The starting design is an antibody Fv modelled against a largely helical face of a bacteriocin immunity protein from Streptococcus. All structures and binding effects described here are computed, not measured.

Target sequence: MSGLNWFSGGNERQQQASLLIKDLVADLKQSGGKEPLQKVLLSFDEELKRGESSIPFILSRMTVAVSTVLKEHQITLSAKESDQLDDLYALLQIRYGY

Starting design: VH: QVQLQESGAELVRPGASVKLSCKASGYTSTTYEMNWVKQRPGQGLEWIGNILPIIDTTNYNQKFKDKATLTVDKSSNTAYIQLSSPTSEDSAVYYCTRDHKNSLYWGQGTTLTVSA VL: DIQLTQSPALMSASPGEKVTMTCSASSSVNYIYWYQQKPRSSPKPWIYLTPNLSSGVPARFSGSGSGTSYSLTISSMEAEDAATYYCQQLVDVPLTFGGGTKLELK

The two are predicted to dock like this:
């Protein structure tokens, strides 16, 4: 693990978030019926890559958007998909362990 | 600079439908979520709901589900709240909020007064 | 739904005093936002993602907490800090605010 990227909130955290999003989207495609959640996750991945806002701010907005989509589109996540989402949200808490 | 410009104060009679607007300027993205918040005089803040334009999805606080209708015009980057059958309990300041770098940005508020 | 309870509802502080107010969540949240509101004004972003100060917020303000317990602290009260402060959770819909803490100059 590169120690220099751990505290920047920059390239390393962005790459971790993008990888988790891509893996989750792949699993969502396999189970079907979850296209609105896929769209939202990919939209936030594009925002992460543009770098216009801090990574924690983008991820926090993503939590609200995901909550909205799951509720309004009545999407139920598998246990694996829920764990993947938890891993993604854990990126918001990494700076707390400071 | 990003600005949220809300429509002007309204004075309406009970039952007269009203539509308030919130235009975002200085911002090129139409995909960001928009929220509406109500504040009655001397009272706290209540989240009414949000709209997620990327997938045309709204979520309402259950308290406002039969009162408020949220829409967005993506071409003008303008959000709307329509209040059906207003009563005196709907007299409040209505705020729109939206993401701005590292914080939620608030419009100036629209005061709605429902008179008898 | 996640309810936020702010304490105290009303408090006073003299210039120079340390001020601490709390925001308690009914279930765990990852972070809290804080807003400052003065009479006849819209709420202003004050603290985001728990400890981060919004642009233009004086360094005497700080935010802390985790899980269900969060606080806003002013290290040394100034007259301009008299306002109502609201916390908000942005984790799960419906989004919710605390009831506010009104801080008055003593």

Residues are numbered sequentially along each chain, without an antibody numbering scheme. VH E33 and D99 form salt bridges with target R61, VH L52 lies against target A65 and T68, and VH N102 hydrogen-bonds to target S54. The VL loops meet target residues including P56, S60, T63 and V64.

## Candidate 1: VH I55V

The VH I55V variant is predicted to bind more strongly than the starting design. In CDR-H2, isoleucine touches target P36, K39, V40 and V69, while the shorter valine keeps only K39 and V40. Hydrogen bonds to target E47 and T63 disappear elsewhere, so the contacts do not explain the gain. This variant becomes the parent sequence, the design on which further substitutions are made.

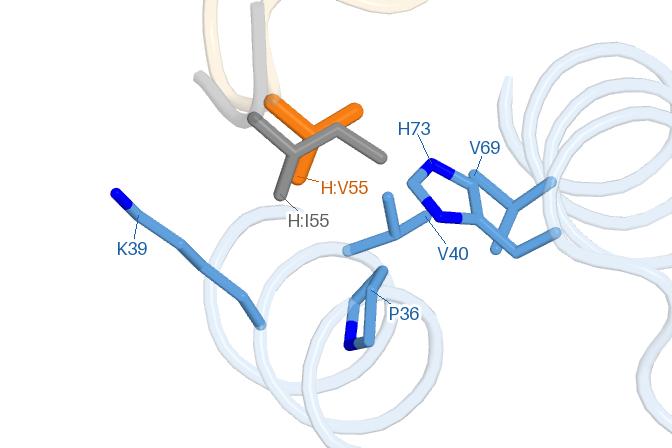
VH I55V near target P36, K39, V40 and V69, with the old side chain gray, the new one orange and target residues blue. Here and below, any dashes link polar atoms that lie close in one sampled model; the text counts only contacts that most of the models share.

## Candidate 2: VH N102D

Applied to the parent sequence, VH N102D is predicted to be neutral for binding. The CDR-H3 asparagine hydrogen-bonds to the backbone and side chain of target S54. Aspartate loses the backbone bond but keeps the other and rests against the serine, which may compensate. N102 stays.

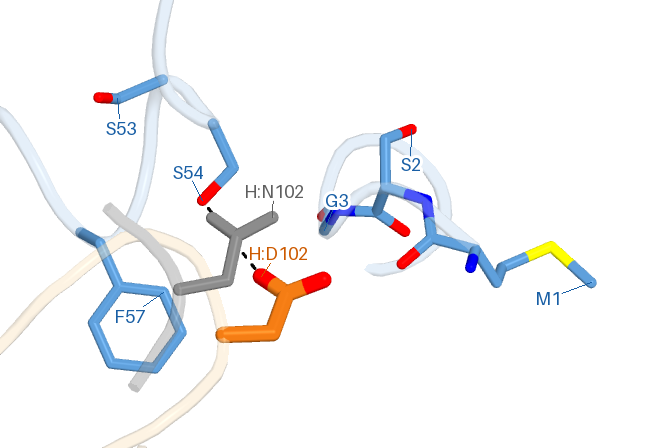
VH N102D beside target S53, S54 and F57.

## Candidate 3: VL L90I

Built from the parent sequence, VL L90I is the weaker binder in the prediction. This CDR-L3 leucine grazes target S60, T63 and V64, and isoleucine no longer reaches T63. Branching nearer the backbone may fit less well, though such faint contacts are thin evidence. L90 stays.

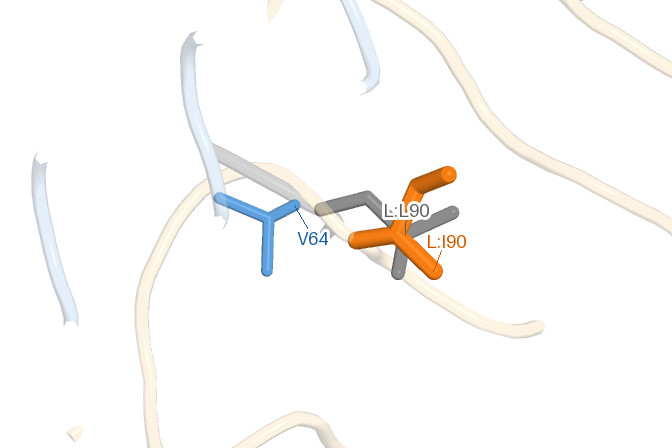
VL L90I beside target V64.

## Candidate 4: VL V91T

Under VL V91T, predicted binding is essentially unaffected. Valine in CDR-L3 skims target T63, V64 and S67. The similarly shaped but polar threonine loses touch with V64, against which VL L90 now settles. The parent sequence is kept.

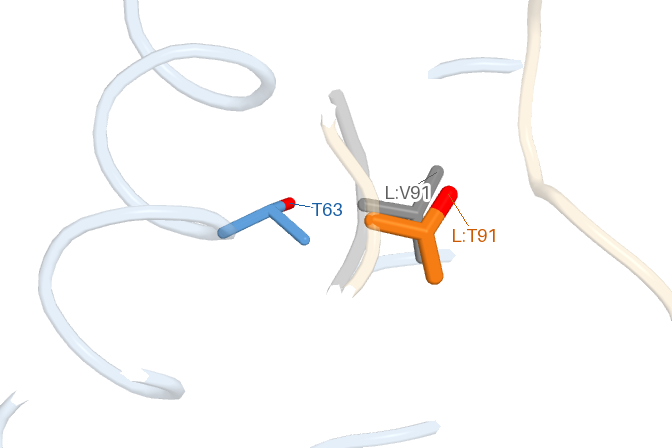
VL V91T beside target T63.

## Candidate 5: VH V55K

Introduced into the binder, VH V55K severely compromises predicted affinity. Valine sits against target K39 and V40, whereas the lysine variant cannot be placed reliably. A long, positive side chain plausibly suits neither the charge of target K39 nor the nonpolar V40. V55 stays.

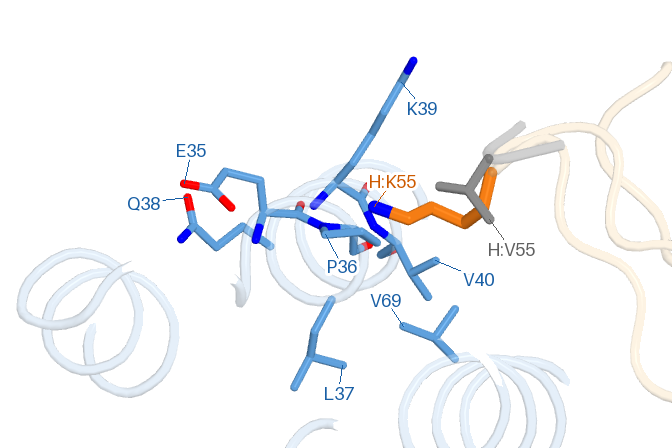
VH V55K laid onto the parent's pose, near target P36, K39 and V40.

## Candidate 6: VH T58D

If the binder undergoes VH T58D, the complex is expected to form less readily. The CDR-H2 threonine brushes target E72, while aspartate makes no lasting contact. Its neighbours VH T57 and N59 lose their hydrogen bonds to target H73 and E72, respectively, perhaps because the new charge repels E72. T58 stays.

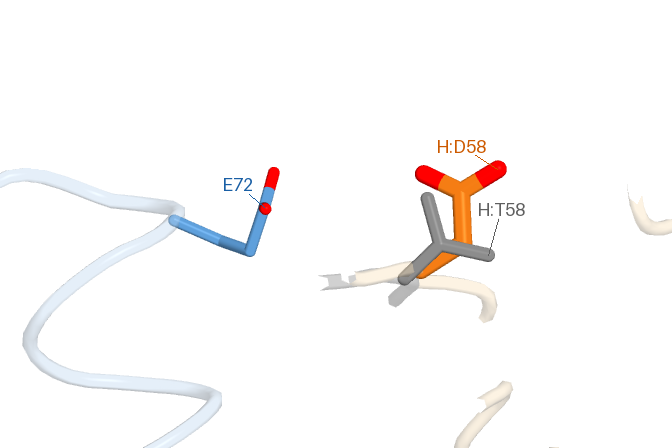
VH T58D beside target E72.

## Candidate 7: VH E33R

The VH E33R variant is predicted to bind far more weakly than the parent sequence. This CDR-H1 glutamate has no stable target contact in the current parent, and the variant yields no trustworthy pose. Since E33 paired with target R61 in the starting design, repulsion between arginines is a reasonable guess. E33 stays.

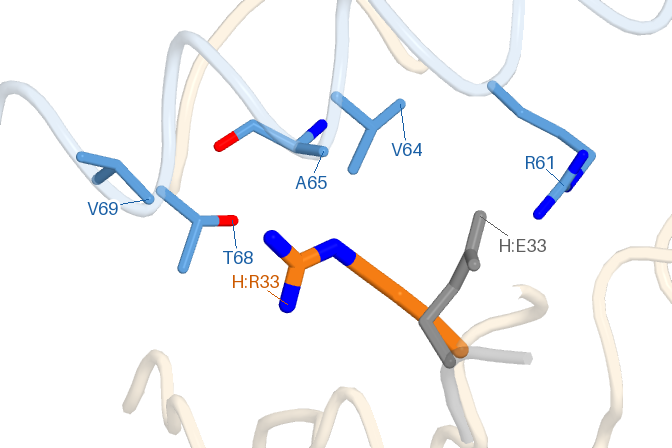
VH E33R laid onto the parent's pose, near target R61, V64 and A65.

## Candidate 8: VL V91A

Applied to this binder, VL V91A is predicted to be neutral. Like threonine, alanine keeps glancing contact with target T63 and S67 and loses it with V64. Together, these substitutions suggest that the side chain contributes little. V91 stays.

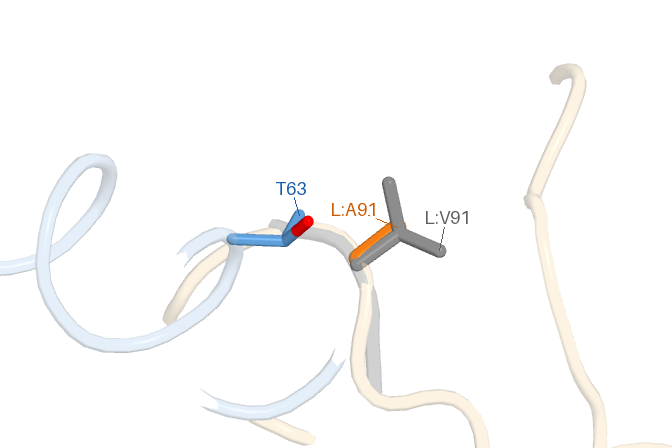
VL V91A beside target T63.

## Candidate 9: VH N102S

Built from the parent sequence, VH N102S is modelled as neither stronger nor weaker. Serine retains the hydrogen bond to the backbone of target S54 but loses the one to its side chain, while VL Y31 gains a bond to target S60. In this pose, several small polar residues seem adequate. N102 stays.

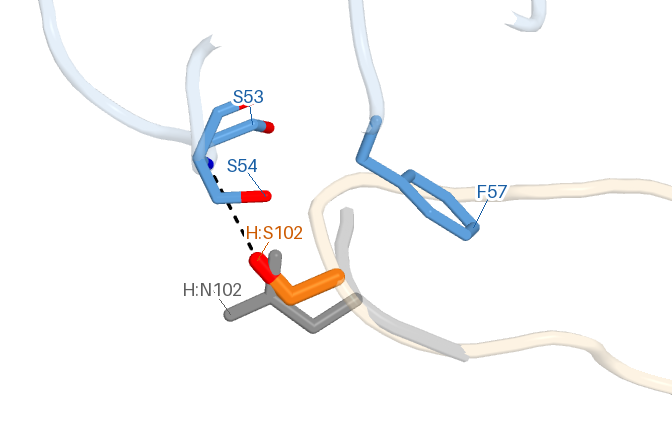
VH N102S beside target S53, S54 and F57.

## Candidate 10: VH L52P

Under VH L52P, computed binding is far worse. Leucine in CDR-H2 covers target A65 and T68, but proline scarcely reaches T68. The pose shifts, VH N50 loses its hydrogen bond to target T68, and VH D99 approaches the like-charged target E47. Proline probably removes useful packing and may distort the loop. L52 stays.

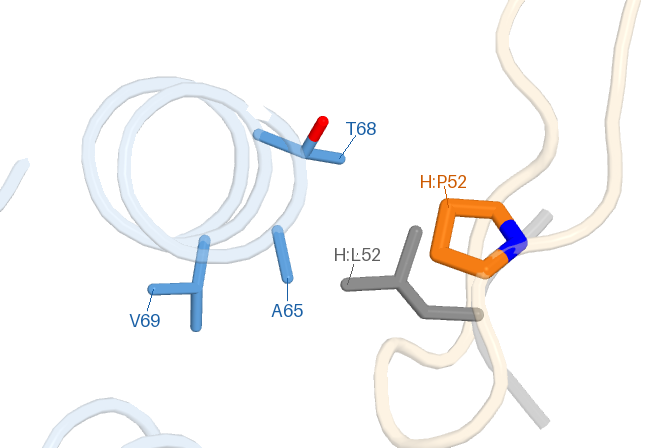
VH L52P near target A65, T68 and V69.

## Candidate 11: VL L95H

Introduced into the binder, VL L95H improves predicted affinity. The CDR-L3 leucine presses against target V64, which histidine touches only lightly, and the binder repositions. VH Y32 leaves target R61 and hydrogen-bonds to target R50, VH E33 closes against R61, and VH T57 meets target T68. Meanwhile, VH N50 loses its bond to T68, and VH L52 its packing with target A65. The benefit may come from this rearrangement more than from histidine's own contact. The variant becomes the parent sequence.

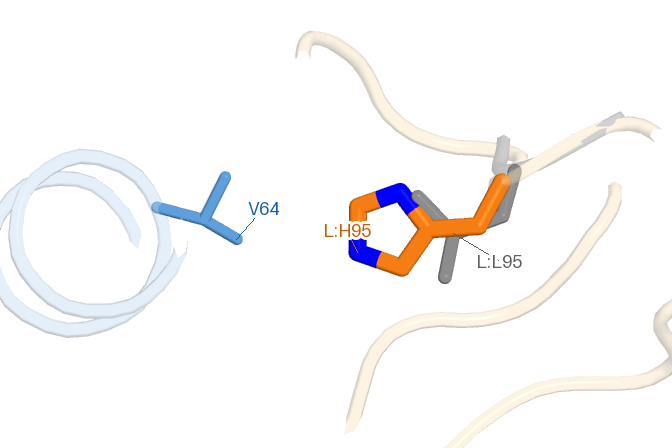
VL L95H beside target V64, with the old binder laid onto the new pose.

## Candidate 12: VL Y31V

With VL Y31V, the complex is expected to form far less readily. The CDR-L1 tyrosine now lies against target P56, and the valine variant has no dependable pose. Aromatic rings pair well with proline, and valine may be too short to do the same job. Y31 stays.

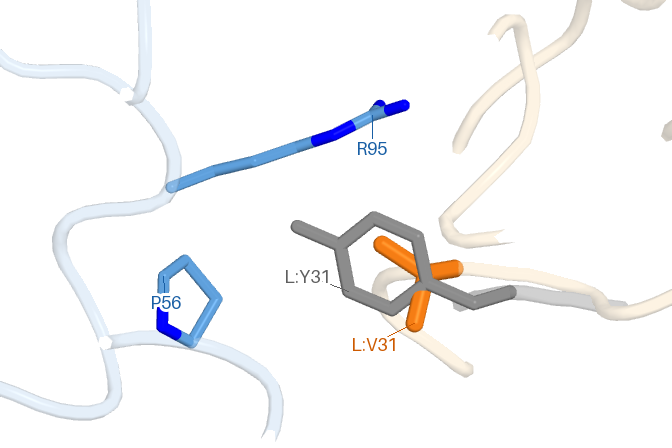
VL Y31V near target P56 and R95.

## Candidate 13: VH N102D

Assessed in the parent sequence carrying VL H95, VH N102D is predicted to bind far more weakly. Aspartate keeps asparagine's hydrogen bonds to target S54 and adds packing with S54 and F57. However, the backbones of VH residues 101 and 102 lose their bonds to target S53, and VH Y32 loses its bond to target R50. The same substitution was neutral earlier, suggesting that the shifted pose tolerates the charge less well. N102 stays.

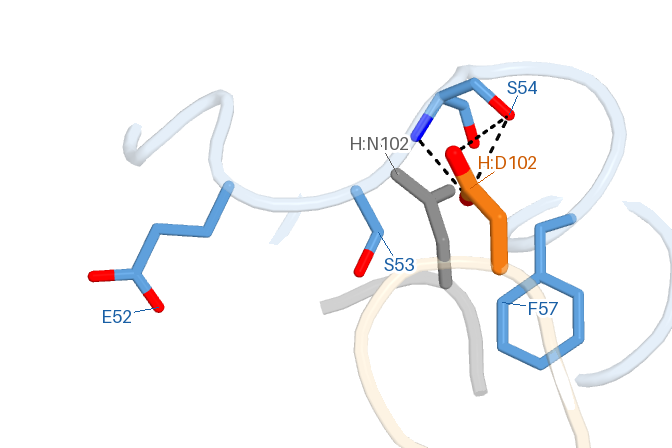
VH N102D near target E52, S53, S54 and F57.

## Candidate 14: VH E33Q

Applied to this binder, VH E33Q is predicted to be highly detrimental. Glutamate now lies against target R61 and forms a salt bridge with it, while the variant's placement is uncertain. Glutamine preserves the size but removes the charge, pointing to charge as the important feature. E33 stays.

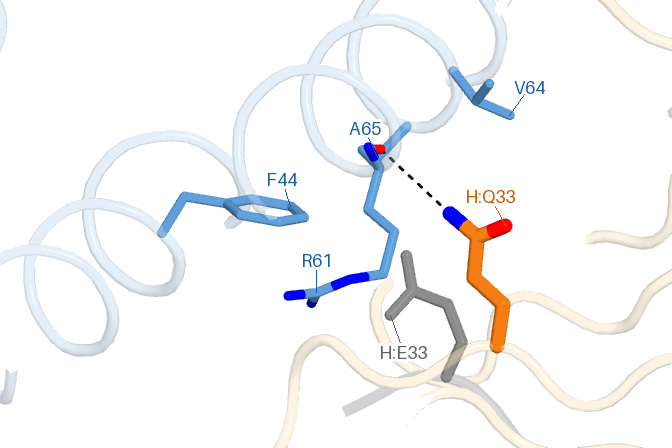
VH E33Q near target F44, R61, V64 and A65.

## Candidate 15: VH D99P

Built from the parent sequence, VH D99P is the stronger binder in the prediction. In CDR-H3, proline gives up aspartate's salt bridge with target R61 but still rests against it and adds target F57. Elsewhere, VH L52 regains target A65, VH T57 bonds to target H73, and VL H95 closes on target V64, although VH E33 and T57 lose some packing. A nonpolar ring plausibly suits F57, with VH E33 still balancing the charge of R61. The substitution is kept.

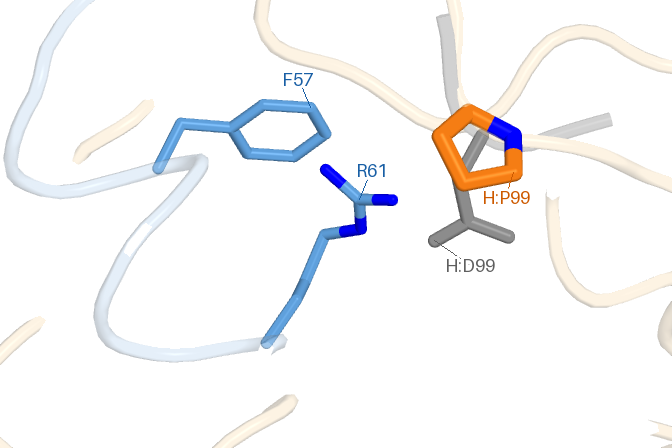
VH D99P beside target F57 and R61.

## What the predictions favor

The best design is VH I55V + VL L95H + VH D99P. It is predicted to bind far better than the starting design, with a confidently modelled interface.

Final design: VH: QVQLQESGAELVRPGASVKLSCKASGYTSTTYEMNWVKQRPGQGLEWIGNILPIVDTTNYNQKFKDKATLTVDKSSNTAYIQLSSPTSEDSAVYYCTRPHKNSLYWGQGTTLTVSA VL: DIQLTQSPALMSASPGEKVTMTCSASSSVNYIYWYQQKPRSSPKPWIYLTPNLSSGVPARFSGSGSGTSYSLTISSMEAEDAATYYCQQLVDVPHTFGGGTKLELK

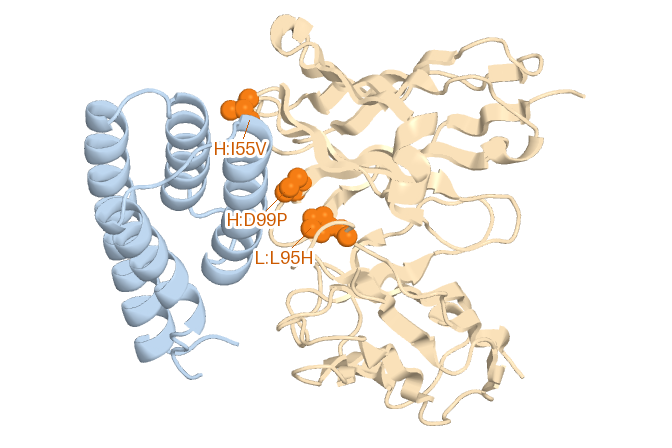
The final complex, with the target pale blue, the binder pale orange and the substituted side chains as orange spheres.

The predictions favor an acidic side chain at VH 33 facing target R61, with nonpolar contacts around it. These come from proline at VH 99 against target F57, tyrosine at VL 31 against target P56, leucine at VH 52 over target A65 and T68, and a compact valine at VH 55 by target K39 and V40. Histidine is preferred to leucine at VL 95, and in the resulting pose, uncharged asparagine at VH 102 suits target S53 and S54. VL 91 appears tolerant, at least in the earlier pose.

They disfavor removing or reversing the charge at VH 33, lysine at VH 55, proline at VH 52, valine at VL 31, isoleucine at VL 90, and aspartate at VH 58 or, once VL H95 is present, at VH 102.